Reading a nanobody interface on a VapC toxin

A phenylalanine just past the end of a helix is the landmark of this site, with residues from the nanobody's CDR1 and CDR2 gathered around its ring. The target is a bacterial VapC family toxin from a type II toxin-antitoxin system. Every structure here is computed, and each outcome is inferred from how a model rates the interface, with nothing measured.

Target sequence: MLALVDSGAQVGISAVAWYEFSRGPRTPQQLAVARSFFGPEGVASFSEAVAADAAEVFRSLGCPRTRGNDIAIGVTAVHHGALLLTRNMRDFAGIPDLQLLQA

Starting nanobody: QVQLVESGGGLVQPGGSLRLSCAASGFTFSNYVMSWVRQAPGEGFEWVSSINRDGITLDGDSAKGRFTTSRDDAKNTLYLQMSNLQPEDTGVYYCATSSGFFILRGIGSWGQGTQVTVSS

The two are predicted to dock like this:
């Protein structure tokens, strides 16, 4: 996920991904350009339903401490019935029903 | 009802060029980020490029320097100009609408695809 942001590829499919991108060293202009790729539906919320499912996936994968945000992002994509765009396919391994799009 | 129809594929020799088109209907084309996605035989889907409402593009590594994505909002049409094609560019090319960063699955979110074959 982070490598896609640094390469200029479209990233931030979920509110969690947008947070990860936005907290980095970004100028206001860089944020505006990235935001322009969100389309009319905008940034997908990290809802209570998504959070509950992501927590269960986290536990089922053995509580992988470094994968919390990626699990949240992946479960968000599953809830929207969407392909998740990533350069880092391994970061999303084991998330049920998640389909990936290679960046 | 959303409809996307790709065309312009074909057989070309290595180093050749093709221009793909995607005719869109059933939605306000000018309001959407549009994407090109491809699938080589026996492989998963690969993102090629996206273009926002203002015509700014993001390109995947496979497209940089060789492919140019453009849109004509008056004609509801997305284009992919491909140059210096190589055998590894062989595959089915799809246009897709995006919902934010998501590329939506389902009927109407993708076209049927157009085949590009690069061989000597």
């Amino acid at each position: 996920m982070l490598a896609l942001v640094d390469s200029g590829a479209q990233v931030g499919i979920s509110a969690v991904a947008w947070y990860e991108f936005s907290r980095g060293p970004r100028t206001p202009q860089q944020l505006a350009v990235a935001r322009s790729f969100f389309g009319p539906e905008g940034v997908a919320s990290f809802s209570e339903a998504v959070a509950a499912d992501a927590a269960e996936v986290f536990r089922s994968l053995g509580c992988p401490r470094t994968r919390g945000n990626d699990i949240a992002i992946g479960v968000t994509a599953v809830h929207h019935g969407a392909l998740l765009l990533t350069r880092n396919m391994r970061d999303f391994a084991g998330i049920p029903d998640l389909q990936l799009l290679q960046a | 009802q959303v409809q996307l129809v790709e065309s312009g594929g074909g057989l070309v020799q290595p180093g050749g060029s093709l221009r793909l088109s995607c005719a869109a209907s059933g939605f306000t084309f000018s309001n959407y980020v549009m994407s090109w996605v491809r699938q080589a035989p026996g492989e998963g889907f690969e993102w090629v490029s996206s273009i926002n409402r203002d015509g700014i593009t993001l390109d995947g590594d496979s497209a940089k320097g060789r492919f140019t994505t453009s849109r004509d909002d008056a004609k509801n049409t997305l284009y992919l100009q491909m140059s210096n094609l190589q055998p590894e560019d062989t595959g089915v090319y799809y246009c897709a609408t995006s919902s934010g960063f998501f590329i939506l699955r389902g009927i109407g979110s993708w076209g049927q695809g157009t085949q590009v074959t690069v061989s000597s």

Numbering runs sequentially along each chain, without an antibody scheme. That phenylalanine is target F37, surrounded by binder V33, S50, N52, I56 and L58. Binder F45 and W47 make backbone hydrogen bonds to target Q102, while CDR3 places F101 against target V11 and I13, and F102 against A82. Each design makes several swaps in the incumbent, the best design so far, so explanations of individual swaps are inferences. All swaps are in the binder.

1. S50L, T57S and F101Y rank far worse than the starting nanobody. The model cannot place this variant reliably, so only the old contacts offer clues. Leucine may crowd target F37 where the small S50 fits, and tyrosine brings a hydroxyl toward the nonpolar V11 and I13. Binder T57 only grazes F37.

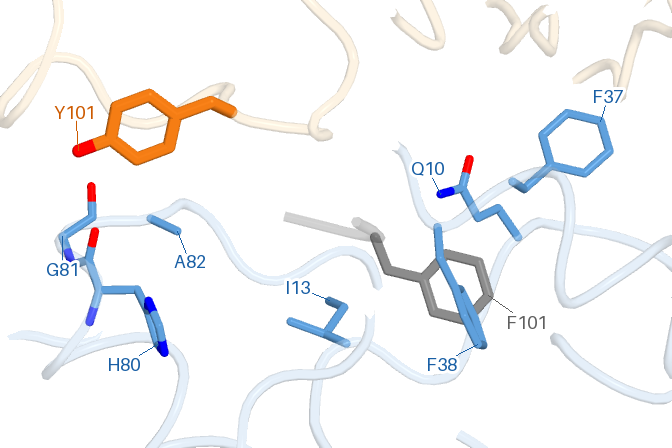
F101Y laid onto the earlier pose near target I13, F37 and F38, with the old side chain gray, the new one orange and target residues blue. Dashes in these pictures mark polar contacts in a single prediction; the description keeps to bonds found in a majority of the models.

2. With I56V, G100T and L104R, predicted affinity is higher. In CDR3, leucine 104 only skims target H80, whereas arginine hydrogen-bonds to its backbone, plausibly because a long donor suits a helix end. Binder V56 keeps the F37 contact, T100 brushes target E41, and the nanobody repositions. This becomes the incumbent.

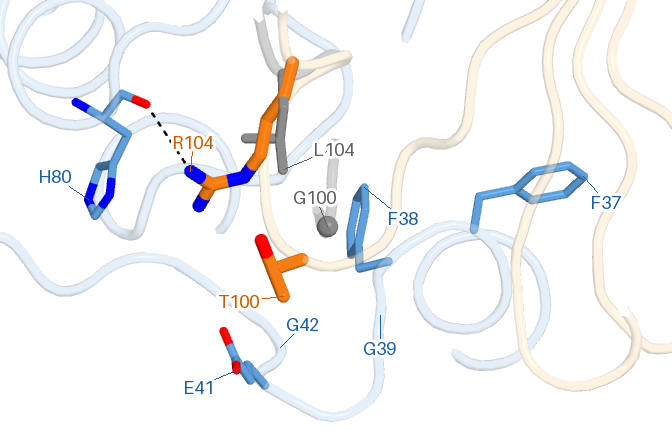
L104R and G100T with target F38, E41 and H80.

3. S98G, I103L and I107S, all in CDR3, are predicted to bind much more tightly. Binder L103 keeps the backbone hydrogen bond to target L83 and adds contact with target L101. Positions 98 and 107 have no lasting contact before or after, but may let the loop settle differently. In the new pose, binder T100 bonds to the F37 backbone, S99 meets F38 and F45 meets L83, while binder F101 leaves A44 and H80. All three swaps carry forward.

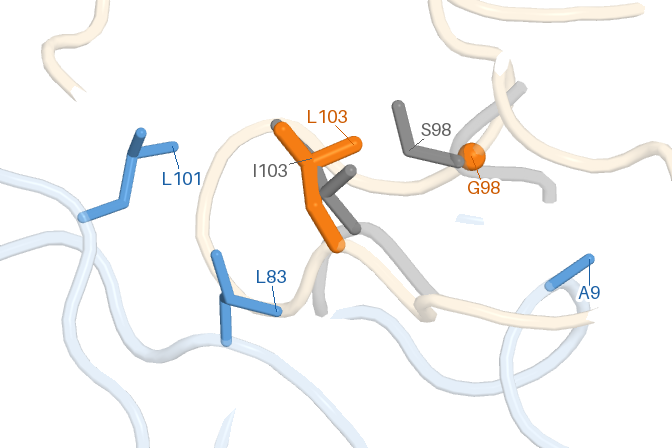
I103L and S98G with target A9, L83 and L101.

4. L58Y, F102L and L103A rank far worse. In the incumbent, binder F102 nestles among target residues including I13, T76, A77, A82 and L84. Its leucine replacement lies against target L101 instead, and binder A103 trades the L83 backbone bond for contact with S7. Y58 still touches target F37, so the likelier trouble is that smaller side chains fail to seat CDR3.

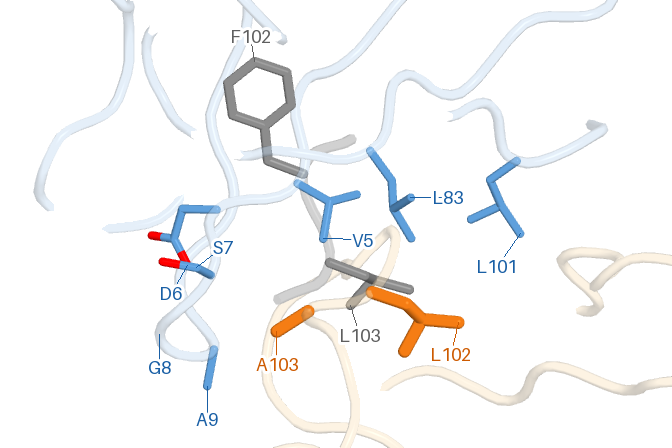
F102L and L103A, with the old binder laid onto the new pose, near target S7, L83 and L101.

5. The model finds F27E, V33M and F102S far less likely to bind. Serine keeps none of F102's contacts, and the displaced binder loses its T100 backbone bond to target F37. In CDR1, M33 still meets F37, and position 27 stays off the interface. Together with design 4, this suggests the largely nonpolar pocket wants a big ring.

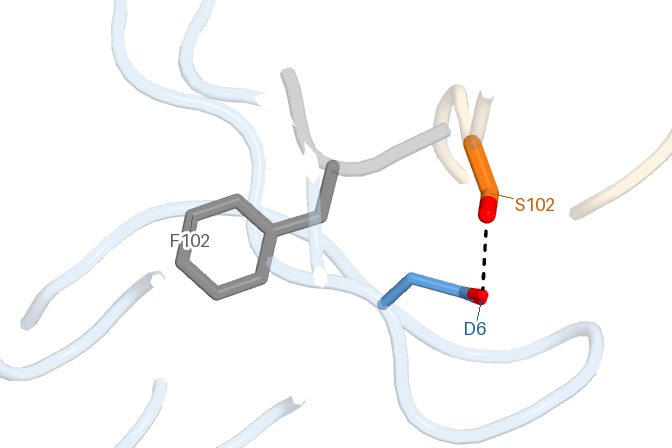
F102S, with the old binder laid onto the new pose, near target D6.

6. Y32R, D54N and V56L are predicted to stabilize the complex. The longer L56 in CDR2 reaches target L2 while holding F37, a plausible hydrophobic gain. Binder R32 gives up most of the tyrosine's contact with target P40, and position 54 makes no steady contact either way. Binder R104 gains a hydrogen bond to H80, and F102 picks up H80 while losing S14. This is the new incumbent.

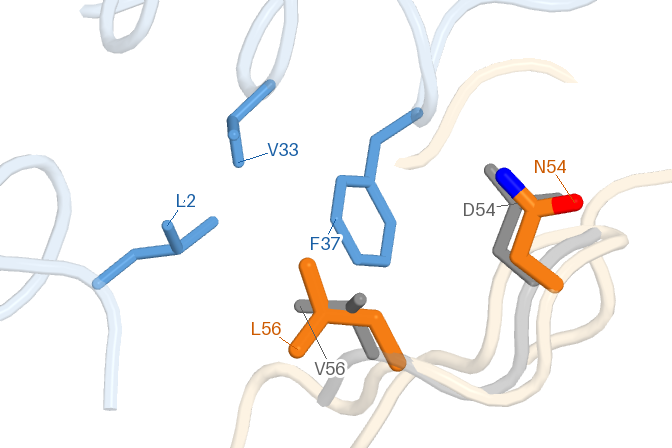
V56L and D54N with target L2, V33 and F37.

7. Predicted affinity falls steeply with S50W, L56M and L58W. Both tryptophans touch target F37, but W58 loses L2 and V5, and M56 leaves L2 and F37 for target V33. The framework also loses contacts with target V5, L83 and L101. The added bulk probably pushes the binder out of position.

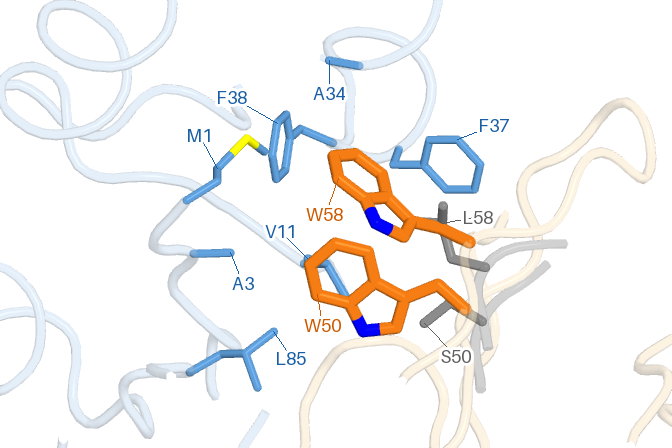
L58W and S50W with target A34, F37 and L85.

8. S50A, T100D and L103F are predicted to bind much more weakly. Binder A50 and F103 preserve their predecessors' contacts, but D100 loses the backbone bond to target F37, and L58 slips off L2 as the binder moves. Repulsion between aspartate and nearby target E41 is one possibility.

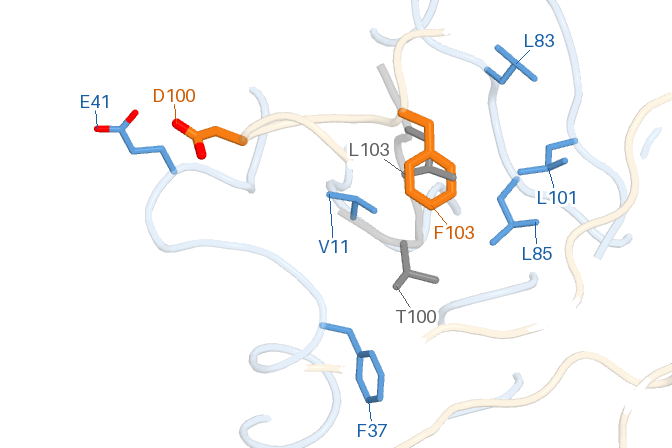
L103F and T100D with target F37, E41, L83 and L101.

9. L56I, T100G and R105I rank well below the incumbent. Binder I105 keeps the G81 backbone bond and adds contact with target A82 and Q99. However, I56 misses target L2, and G100 loses the bond to F37, although binder S99 now bonds to that backbone. Threonine may hold the loop in a shape that flexible glycine does not.

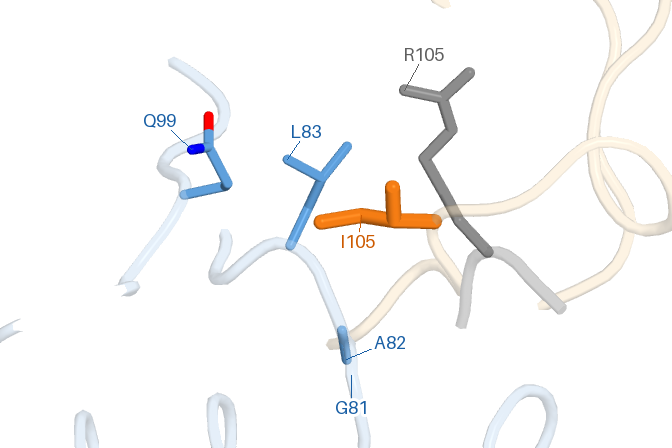
R105I with target G81, A82, L83 and Q99.

10. By the model, L56I, L103I and R104G make binding far less likely. Glycine has no side chain to bond with target H80, and only skirts G81 and A82. Binder I56 again misses L2, and the salt bridge from binder K64 to target D6 disappears. I103 keeps leucine's contacts, so the visible losses lie elsewhere.

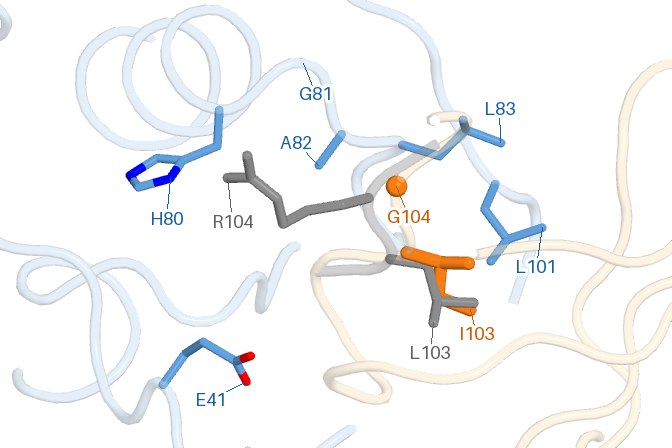
L103I and R104G with target H80, A82, L83 and L101.

11. R32V, L103T and R104V are predicted to destabilize the complex greatly. None of the new residues holds a steady contact, so the bonds to target L83 and H80 both go. Short, branched side chains may be unable to anchor this stretch of CDR3. Binder R32 has little contact to lose.

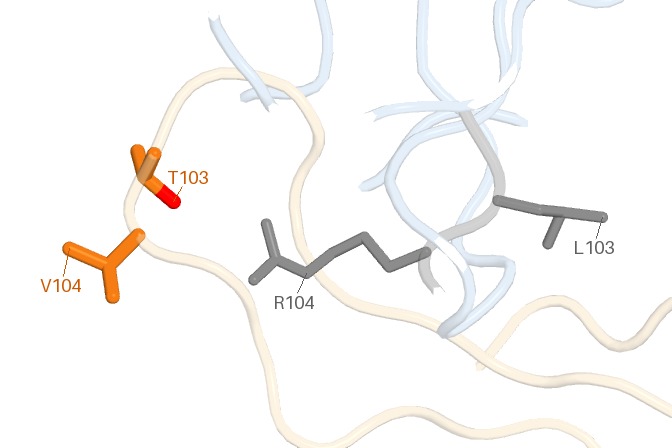
R104V and L103T, with the old binder laid onto the new pose and no target residue close enough to draw.

12. N52R, T57I and R104E rank far worse. No trustworthy arrangement emerges, so the new contacts are unknown. In the incumbent, binder N52 hydrogen-bonds to target S36 beside F37, where arginine may be too long. Glutamate at 104 also reverses the charge and cannot donate a hydrogen bond to H80.

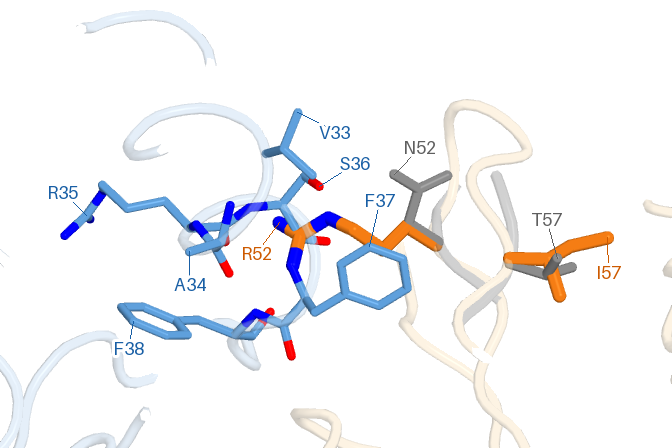
N52R and T57I laid onto the earlier pose near target S36 and F37.

13. L56I, T100G and L103I give a much lower predicted affinity. Each restores a starting residue. Binder I56 loses target L2, G100 loses the F37 backbone bond, and I103 exchanges target L101 for V11 while keeping its L83 bond. This supports the three incumbent residues as a group, without separating their contributions.

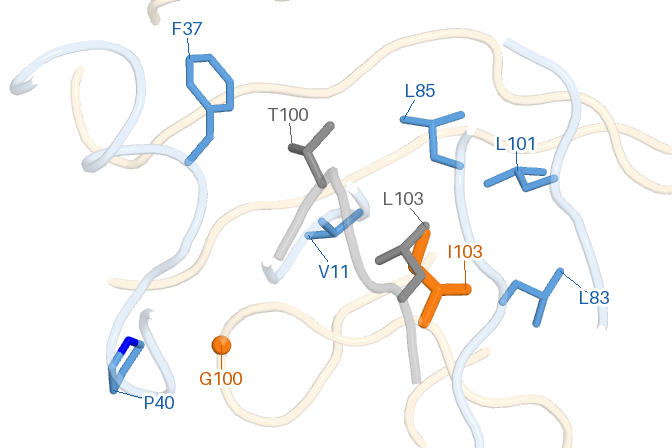
L103I and T100G with target V11, F37, L83 and L101.

14. V33N, L58K and R104Q are predicted to bind more weakly. Binder N33 adds hydrogen bonds to the backbone of target S36 and F37, and Q104 bonds to the H80 backbone while still touching A82. But K58 loses L2 and V5, and the framework loses V5 and the D6 salt bridge. The new polar bonds apparently do not make up for this.

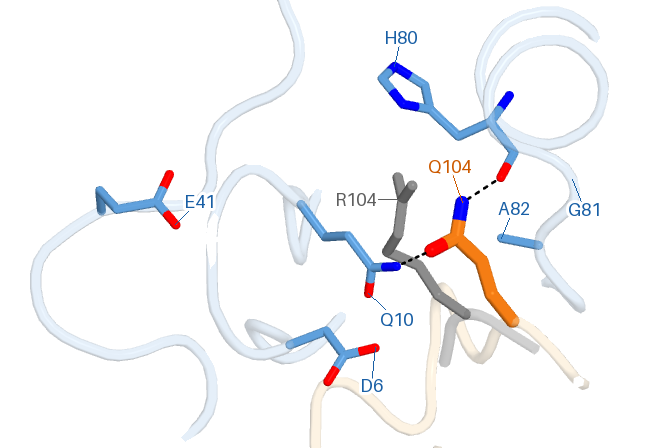
R104Q with target H80, G81 and A82.

15. For G98L, T100G and L103I, the ranking is far worse. Binder L98 only brushes target F37, G100 loses its backbone bond there, and I103 loses target L101. Binder S99 and F101 also let go of F38 and V11, respectively. L56 is retained here, so changes within CDR3 suffice for a large predicted loss.

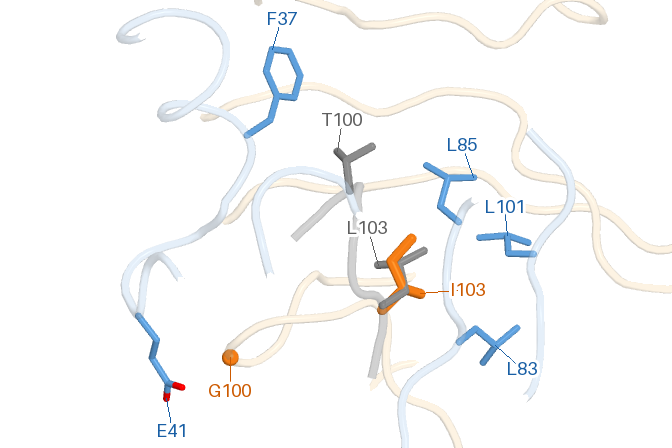
L103I and T100G with target F37, E41, L83 and L101.

16. N52S, L58P and R105Y leave the nanobody far less likely to bind, by the model. Its placement is too uncertain to read contacts from. Serine may fall short of target S36, and proline could distort CDR2 while removing the leucine that spans target L2, V5 and F37. Tyrosine's effect beside target G81 and L83 is unresolved.

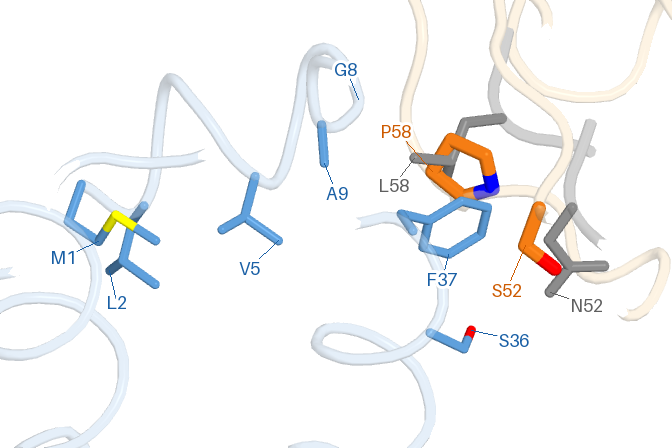
L58P and N52S laid onto the earlier pose near target L2, V5, S36 and F37.

The best overall is design 6, which ranks far better than the start and has a confidently predicted interface. It carries Y32R, D54N, I56L, S98G, G100T, I103L, L104R and I107S.

Final nanobody: QVQLVESGGGLVQPGGSLRLSCAASGFTFSNRVMSWVRQAPGEGFEWVSSINRNGLTLDGDSAKGRFTTSRDDAKNTLYLQMSNLQPEDTGVYYCATGSTFFLRRGSGSWGQGTQVTVSS

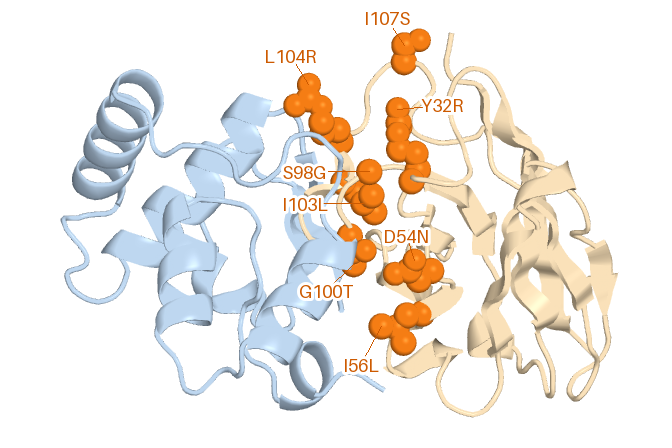
The final complex, with the target pale blue, the binder pale orange and side chains that differ from the start as orange spheres.

The predictions favor a snug collar around target F37: binder V33, a small S50, N52 bonding to S36, and leucines at 56 and 58 that also reach target L2. In CDR3 they favor T100, phenylalanines at 101 and 102 against nonpolar surfaces, L103 beside target L101, and a long hydrogen-bond donor such as R104 at H80. Backbone bonds from binder 100, 101, 103 and 105 to target F37, L85, L83 and G81 hold that loop in place. Framework F45 and W47 secure the target's C-terminal end, with salt bridges from binder D61 to R87 and K64 to D6.

Although no swap is tested alone, the predictions argue against crowding target F37, putting lysine or proline at binder 58, shrinking 102, placing glycine or aspartate at 100, or using short or acidic side chains at 104.